# Reshaping a minibinder against an HNH domain protein

Target, an HNH domain-containing protein from a Caulobacteraceae bacterium (possibly one domain of it): MSNKQRIVKALREQVWLTWMGKVYEAKCQTRWCKNIISVTNFQCGHNIPESKGGATTLGNLVPICNSCNASMSNTYTFDQWNKLHAPQDFRCCTLQ

Starting minibinder, 63 residues: SLREKRRIYRYARRKYRKYRGNEHISMYFRRIRRLLRNDISPTTEERILVLIDIIERIASELQ

Predicted starting complex, target first:
């Protein structure tokens, strides 16, 4: 494993532990999203998109599900994404 | 320094005082306190600032 890959893995672990603590599963951090993420299956979403100069650092990363990460893309900051109400037709809605 | 980290924590606790009964917010304040007890890591201050940002986001959602 390269040094760059090792740093990314350590950062990913820090993101989970800081936000979620010592738990295996938690809700996606998008307020209106009901998806469950896990320590082994989550995305580090950039609040300030990388394309807009957002750093890949603990202060700019948010643990979210694949669907939120893909939909947020480089279009929204997480703060903007998180303030949206789920569209009435949003497909990320889950049954309890 | 530890003194500055404690000052940042105390300021956030005062600012969000009305949410002390909120279990979600309280969980994050508890994590900050644990970090203050184990204050040797170079990333501790950054982690505390992230936790405060999380609290701010939750509080703004409750507005």
């Amino acid at each position: 494993m390269s040094n760059k890959q090792r740093i990314v893995k350590a950062l990913r672990e820090q993101v989970w532990l800081t936000w979620m603590g010592k738990v295996y599963e938690a809700k996606c951090q998008t307020r209106w999203c009901k998806n469950i993420i896990s320590v082994t299956n989550f995305q580090c979403g950039h609040n300030i998109p990388e394309s807009k100069g957002g750093a890949t650092t603990l202060g700019n990363l948010v643990p979210i599900c694949n669907s939120c990460n893909a939909s947020m893309s480089n279009t929204y900051t997480f703060d903007q994404w998180n303030k949206l109400h789920a569209p009435q037709d949003f497909r990320c809605c889950t049954l309890q | 320094s530890l003194r500055e980290k404690r000052r940042i924590y105390r300021y956030a606790r005062r600012k969000y005082r009305k949410y002390r009964g909120n279990e979600h917010i309280s969980m994050y304040f508890r994590r900050i306190r644990r970090l203050l007890r184990n204050d040797i890591s170079p990333t501790t201050e950054e982690r505390i600032l992230v936790l405060i940002d999380i609290i701010e986001r939750i509080a703004s959602e409750l507005q």

The site centers on target W19. From binder helix 2, Y28 and R31 hydrogen-bond to its backbone. Along binder helix 3, I54 rests on target W19, L51 on T18, V50 on T18 and L58, and E46 on L58. Binder R57 forms a salt bridge with target D79, while binder E61 touches target R31 and hydrogen-bonds to N82. Note that both chains have an R31.

All structures and binding effects here are computed, so treat them as plausible estimates rather than measurements. Each candidate is built on and compared with the current lead, initially the starting design, and its mutations carry forward only if it takes the lead.

## 1. E46Y + I54M + E61Y

What happens when helix 3 takes two tyrosines and a methionine?

Result: Predicted affinity is lower. The mutations replace the side chains meeting target L58, W19, R31 and N82, and remove two negative charges. The rings may be hard to accommodate, but the candidate cannot be placed reliably, so its new contacts are unknown.

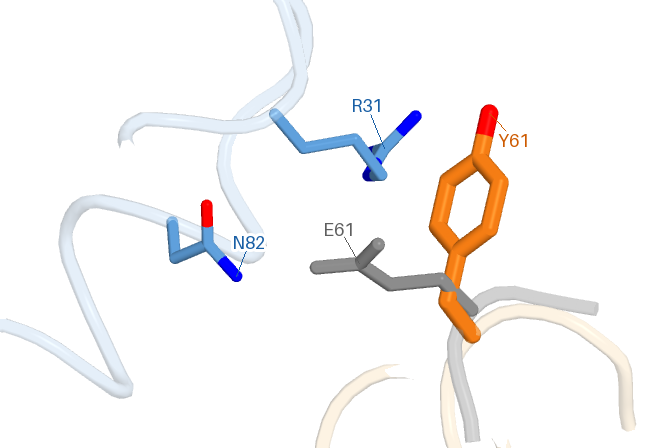
E61Y, overlaid on the earlier pose, with the old side chain in gray, the new one in orange, and target R31 and N82 in blue. Each close-up shows one of several predicted models, with close polar atoms joined by dashes; the description keeps to bonds found in a majority of the models.

## 2. Y28R + R31V + R47A

How does adding one arginine while removing two others affect the complex?

Result: The modelled interaction gets weaker. Binder Y28 and R31 both bond to the target W19 backbone in the lead, which a valine side chain cannot do; R47 only grazes target T18 and L58. With no dependable pose, lost hydrogen bonding remains an inference.

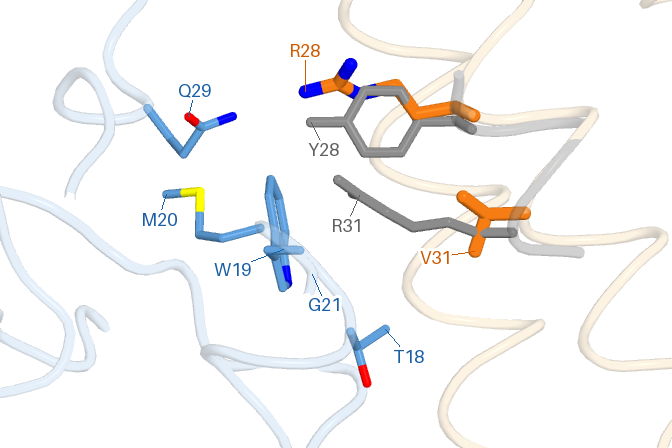
R31V + Y28R, overlaid on the earlier pose, with target T18, W19, M20, G21 and Q29.

## 3. N22D + H24Q + I54R

What follows from a loop aspartate, a helix 2 glutamine and a helix 3 arginine?

Result: A large predicted gain makes this the current lead. Binder N22 and H24 have no steady partners, whereas D22 forms a salt bridge with target R31, and Q24 hydrogen-bonds to that arginine and the target Q29 backbone. R54 keeps isoleucine's contact with target W19, adds F78 and pairs with D79. Arginine plausibly suits this spot because its long stem can lie against aromatic rings while its charged tip reaches an acid.

Binder Y28 also gains contacts with target W19 and Q29, although binder R31 loses its bond to the W19 backbone. All three mutations carry forward, and none can be credited alone.

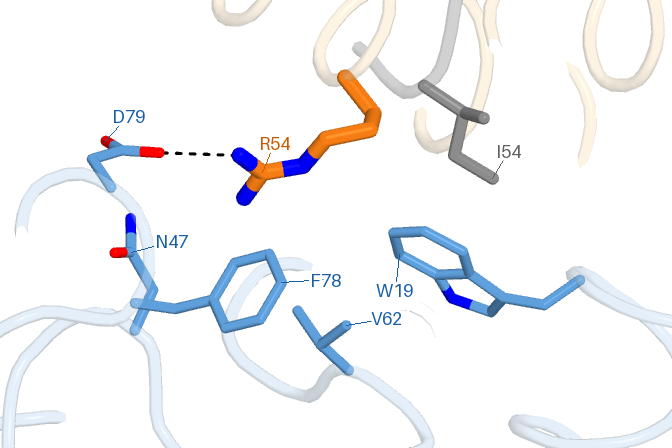
I54R with target W19, N47, V62, F78 and D79.

## 4. M27H + R31M + R47N

What if two arginines become neutral while position 27 takes histidine?

Result: Predicted affinity is far lower. In the lead, binder R31 bonds to the backbone of target L17 and T18, R47 leans on T18, and M27 just brushes Q29. Methionine cannot donate arginine's hydrogen bonds, a possible cause, though no reliable arrangement emerges to check it.

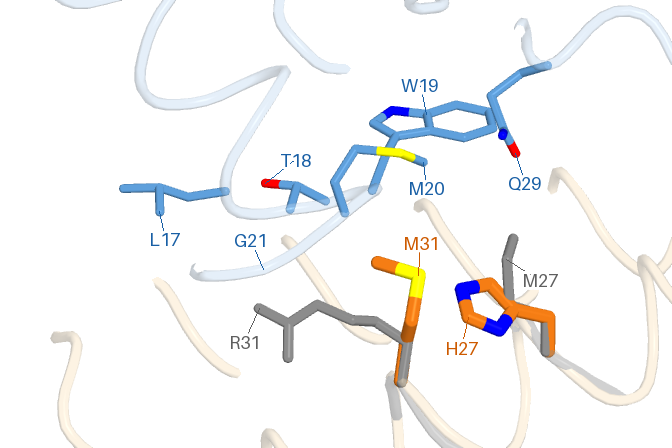
R31M + M27H, overlaid on the earlier pose, with target L17 through G21 and Q29.

## 5. Y28F + S41D + R54Q

How do phenylalanine, a loop aspartate and glutamine fare together?

Result: They are predicted to destabilize the complex. F28 and Q54 still touch target W19, but F28 lacks the hydroxyl to bond with Q29, and Q54 gives up F78 and the D79 salt bridge. Binder V50 and L51 also slip off W19. Position 41 has no steady partner either way, and a new bond from binder Q24 to target Q29 apparently fails to compensate.

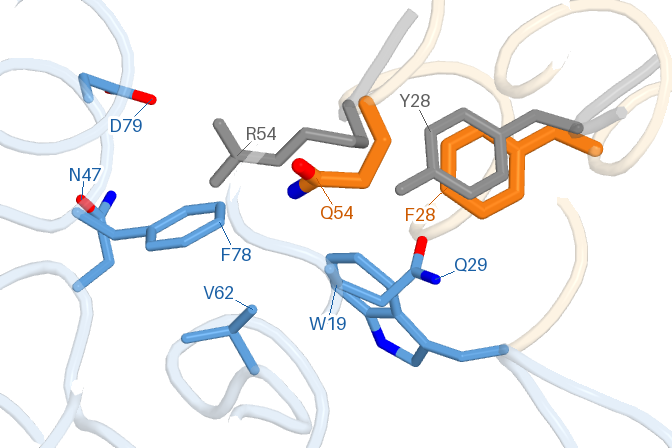
R54Q + Y28F with target W19, Q29, F78 and D79.

## 6. Y28F + I40V + R47I

What does the same phenylalanine do alongside two branched side chains?

Result: The modelled interaction gets much weaker. F28 again loses target Q29, I47 stays against T18, and loop position 40 remains without a partner. Binder V50 and L51 leave target W19, and binder R31 leaves M20. Both Y28F candidates suggest that the hydroxyl helps seat the binder, but the contacts do not clearly explain this larger loss.

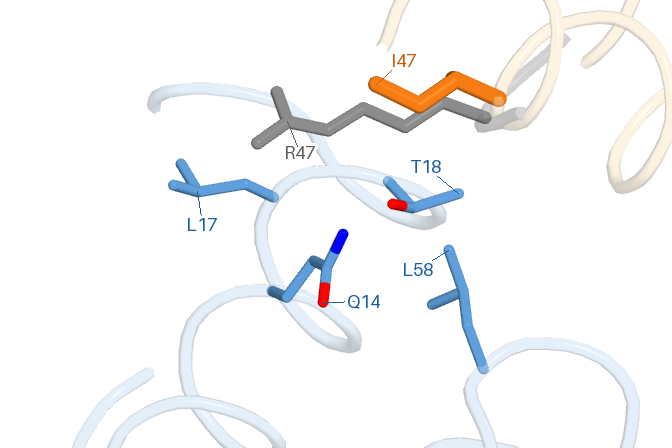
R47I with target Q14, L17, T18 and L58.

## 7. R31I + R54V + R57L

What happens when three arginines turn hydrophobic?

Result: There is a large predicted loss, and the binder sits differently. I31 lies against target W19 and L58 in place of arginine's backbone bonds to L17 and T18. V54 and L57 find no steady partners, so both salt bridges to target D79 vanish. Nonpolar contact seems a poor substitute for these polar anchors.

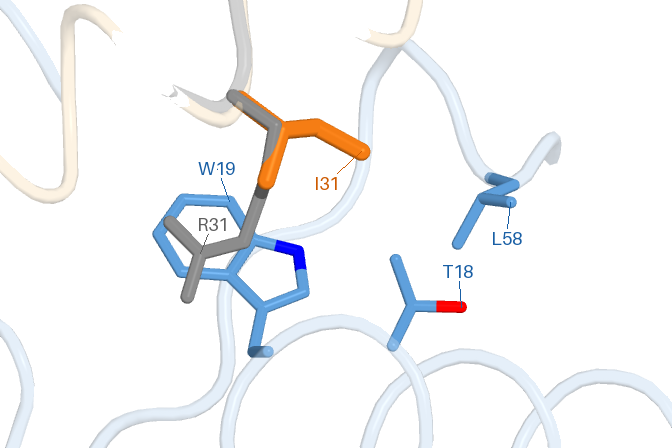
R31I, with the old binder overlaid on the new pose, beside target T18, W19 and L58.

## 8. R47T + V50I + E61Q

How does helix 3 respond to threonine, isoleucine and glutamine?

Result: Predicted affinity falls sharply. The lead sets R47 against target T18, V50 against W19 and L58, and E61 in a salt bridge with K83. Threonine shortens the reach, isoleucine adds bulk and glutamine removes a charge, but the placement is too uncertain to say which matters.

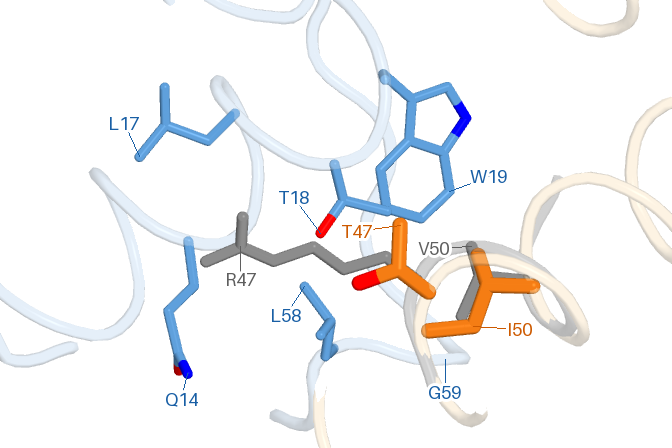
V50I + R47T with target Q14, T18, W19, L58 and G59.

## 9. D22W + E46V + L62Y

What comes of exchanging two acids for nonpolar residues and adding a tyrosine?

Result: This is predicted to destabilize the complex strongly. W22 loses aspartate's salt bridge to target R31, V46 scarcely reaches target L58, and position 62 stays marginal. Binder E61 now pairs with target R31, and hydrogen bonds form to target N82 and Q14, but binder Y28, L51 and I58 lose packing. The new polar contacts apparently do not cover the cost.

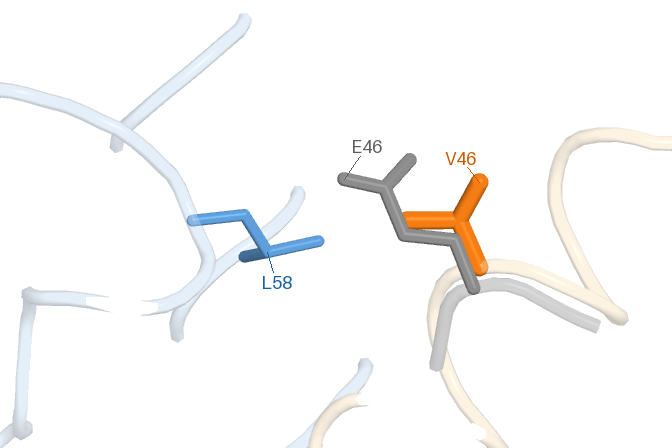
E46V with target L58.

## 10. Y28W + R54Q + I58V

What is the effect of a larger ring on helix 2 and shorter side chains on helix 3?

Result: The predicted loss is large. W28 and Q54 keep target W19 but give up Q29, F78 and D79. V58 still meets target R31, while binder L51 leaves W19. As in candidate 5, covering W19 seems insufficient without the surrounding polar bonds.

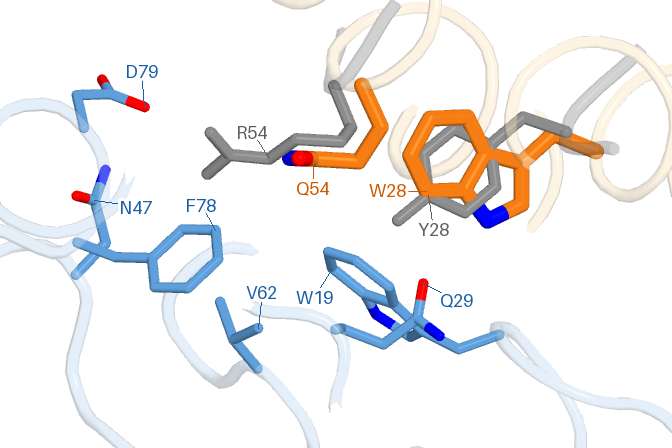
R54Q + Y28W with target W19, Q29, F78 and D79.

## 11. D22Q + V50I + R57K

How does a neutral loop residue combine with two conservative swaps?

Result: The modelled interaction is far weaker, with no trustworthy pose. Q22 cannot reproduce the salt bridge to target R31. K57 keeps its charge but has less reach toward target D79, and I50 enlarges a side chain facing W19 and L58. The missing loop charge is one plausible cause.

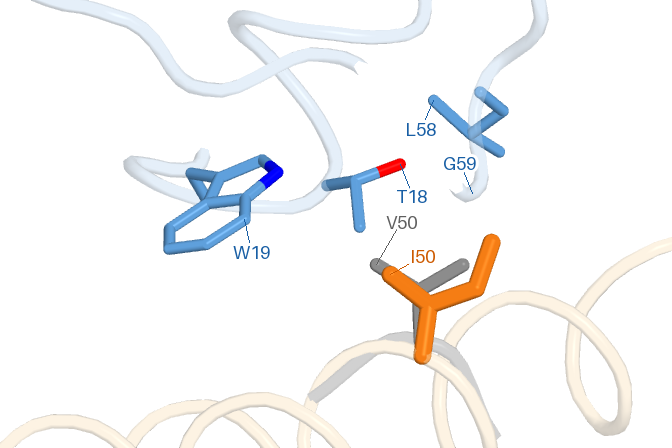
V50I, overlaid on the earlier pose, with target T18, W19, L58 and G59.

## 12. D22Y + L51N + E61Y

What if two acids become tyrosines and a leucine becomes asparagine?

Result: Predicted affinity is much lower. Tyrosines cannot maintain the lead's salt bridges to target R31 and K83, and N51 puts a polar group where leucine meets target T18 and W19. Any of these could contribute; the new contacts are unresolved.

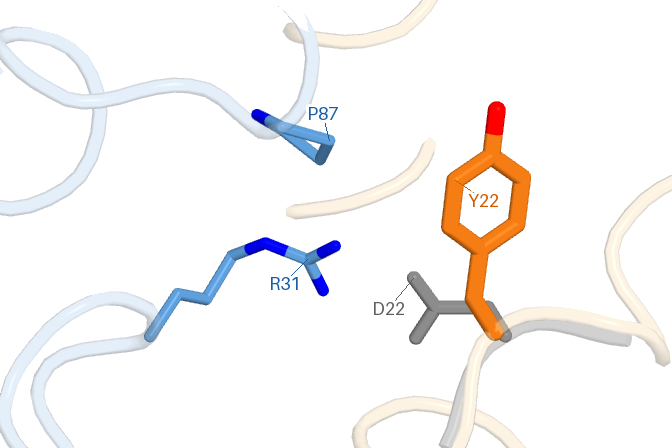
D22Y, overlaid on the earlier pose, with target R31 and P87.

## 13. T43L + V50I + E61S

What do leucine, isoleucine and serine change along helix 3?

Result: They are predicted to stabilize the complex, and all three carry forward in the new lead. L43 reaches target Q14, where threonine has no steady contact. I50 keeps target W19 and L58 and adds T18 and G59, suggesting that its extra carbon fills available space. S61 touches target K83 without the salt bridge. Binder R47 gains a hydrogen bond to target Q14, while L51 leaves T18.

V50I also appears in candidates 8 and 11, both large predicted losses, so any benefit depends on, or can be outweighed by, the accompanying mutations.

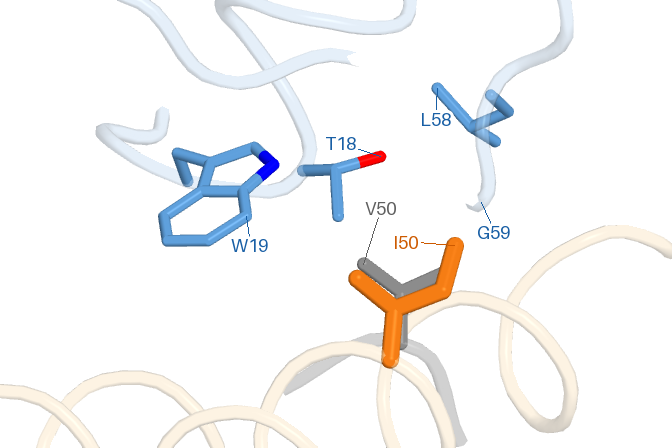
V50I with target T18, W19, L58 and G59.

## 14. L43K + R54L + I58L

How does the current lead respond to a lysine and two leucines?

Result: The candidate shows a predicted loss. K43 still meets target Q14, but L54 retains only W19, losing F78 and D79. Binder L58 merely skims target R31 and N82, and binder I50 and L51 lose W19. Leucine appears to reproduce only part of arginine's role at 54.

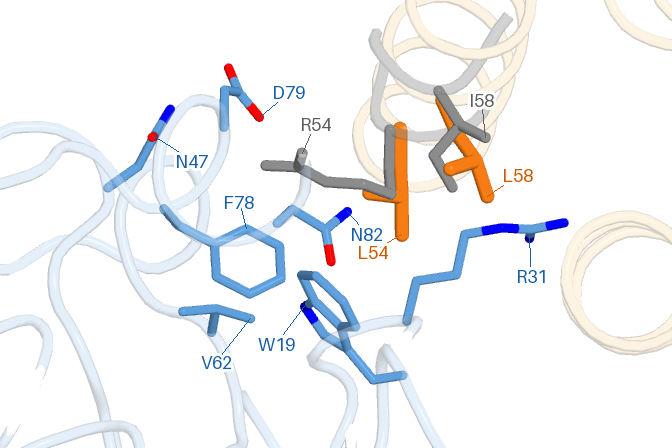
R54L + I58L with target W19, R31, F78, D79 and N82.

## 15. R31L + R54S + R57Y

What happens when leucine, serine and tyrosine stand in for arginines?

Result: The modelled interaction weakens greatly. L31 cannot make side-chain bonds to the backbone of target L17 and T18, and neither S54 nor Y57 offers target D79 a positive charge. The pose is uncertain, but the outcome echoes candidate 7 at the same positions.

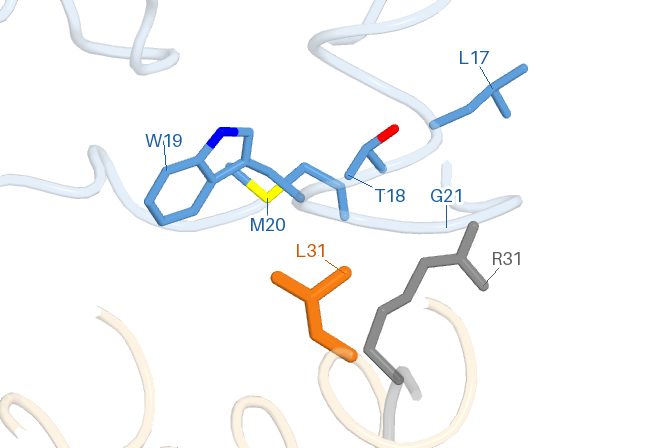
R31L with target L17, T18, W19, M20 and G21.

## 16. D22A + Q24R + R54Y

What follows from alanine in the loop, arginine on helix 2 and tyrosine on helix 3?

Result: A large predicted loss follows. Binder D22 and Q24 both hold target R31 in the lead, so removing the acid and adding a positive charge may create repulsion. Y54 also lacks the charge that pairs with target D79. No settled pose confirms either idea.

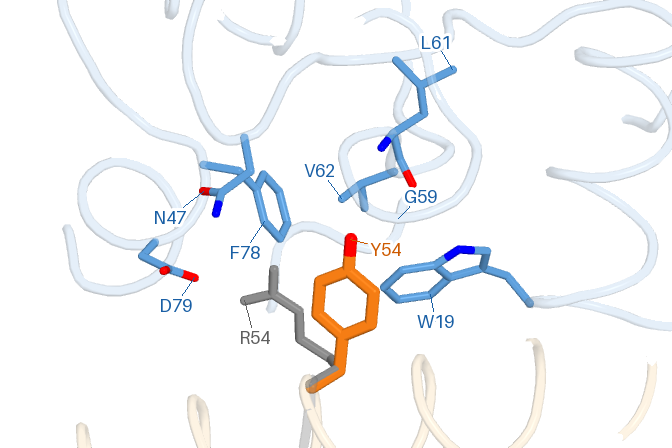
R54Y, overlaid on the earlier pose, with target W19, N47, V62, F78 and D79.

## 17. R47L + S61E + L62Y

How does restoring glutamate at 61 play out alongside leucine and tyrosine?

Result: Predicted affinity drops steeply, and the binder has no clear placement. L47 cannot supply arginine's hydrogen bonds to target Q14 and T18. Glutamate at 61 pairs with target K83 in the previous lead, so suspicion leans toward L47 or the bulkier Y62 near target R31, though neither is isolated.

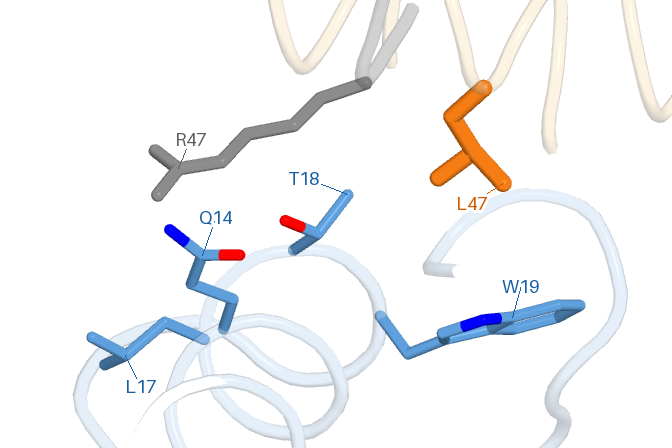
R47L with target Q14, L17, T18 and W19.

## 18. D22E + M27L + R54V

What does a longer loop acid do together with leucine and valine?

Result: The combination is predicted to destabilize the complex severely. E22 keeps the charge that pairs with target R31 but changes its reach, and L27 alters only a faint contact with target Q29. Short, neutral V54 probably cannot span target W19, F78 and D79, although the candidate's geometry is unreliable.

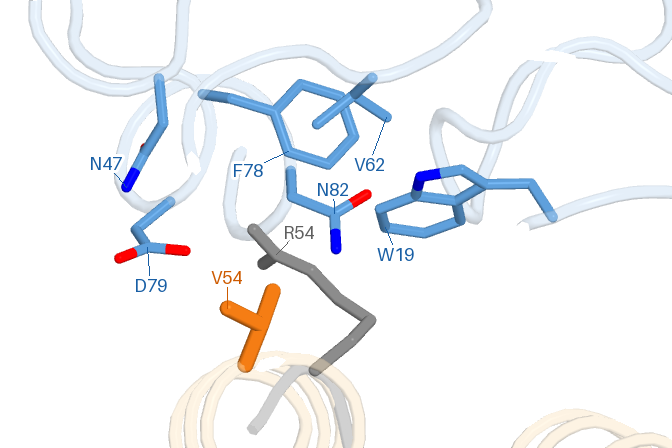
R54V, overlaid on the earlier pose, with target W19, F78, D79 and N82.

## 19. D22Q + R54Y + S61E

What if positions 22 and 54 turn neutral while 61 becomes acidic?

Result: The modelled interaction gets far weaker. Q22 and Y54 remove the charges paired with target R31 and D79. E61 could regain its bridge to target K83, but no convincing pose shows this, and the current lead stands.

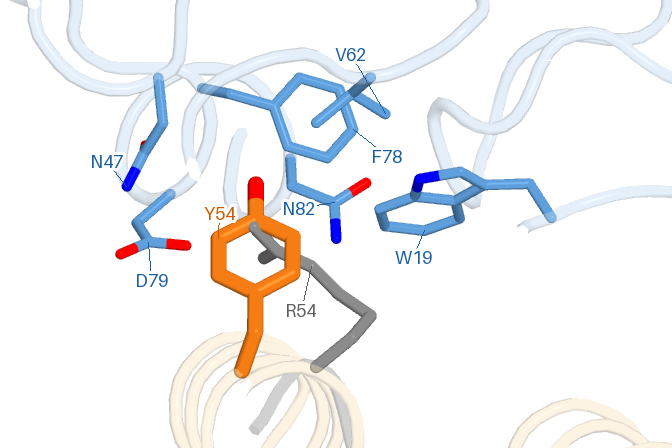
R54Y, overlaid on the earlier pose, with target W19, N47, F78 and D79.

## What this target wants from a binder

Candidate 13 is the best overall, carrying N22D + H24Q + T43L + V50I + I54R + E61S. Its interface is confidently modelled, and its predicted affinity is far higher than the starting design's.

Final sequence: SLREKRRIYRYARRKYRKYRGDEQISMYFRRIRRLLRNDISPLTEERILILIDRIERIASSLQ

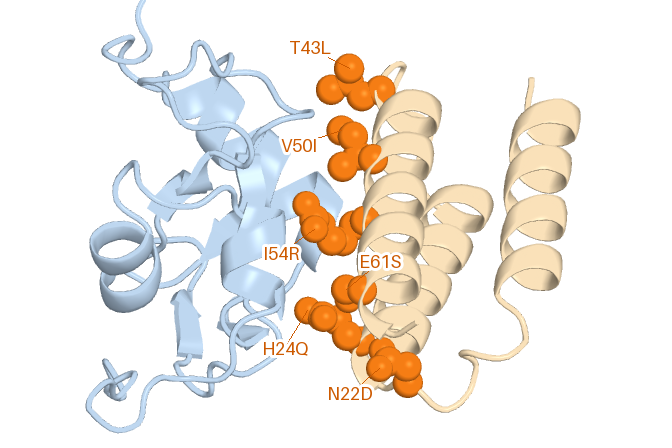
The final complex, with the target in pale blue, the binder in pale orange and side chains that differ from the start as orange spheres.

The predictions favor a hydrophobic center ringed by polar anchors. Nonpolar side chains at binder 50 and 51 meet target W19, with I50 also covering T18, L58 and G59. Binder 54 favors arginine, which touches target W19 and F78 and joins binder R57 in pairing with D79. Target R31 is best met by a short acid at binder 22, glutamine at 24 and isoleucine at 58.

Hydrogen-bonding side chains are favored at binder 28 (tyrosine, for target Q29), 31 (arginine, for the L17 and T18 backbone) and 47 (arginine, for Q14 and T18). Binder L43, E46 and S61 complete the edges, and a salt bridge from 61 appears dispensable.

The predictions argue against replacing the interface arginines, removing the acid at 22, or putting other aromatic rings at 28. Because every candidate combines three mutations, these preferences are inferences from recurring patterns and contacts.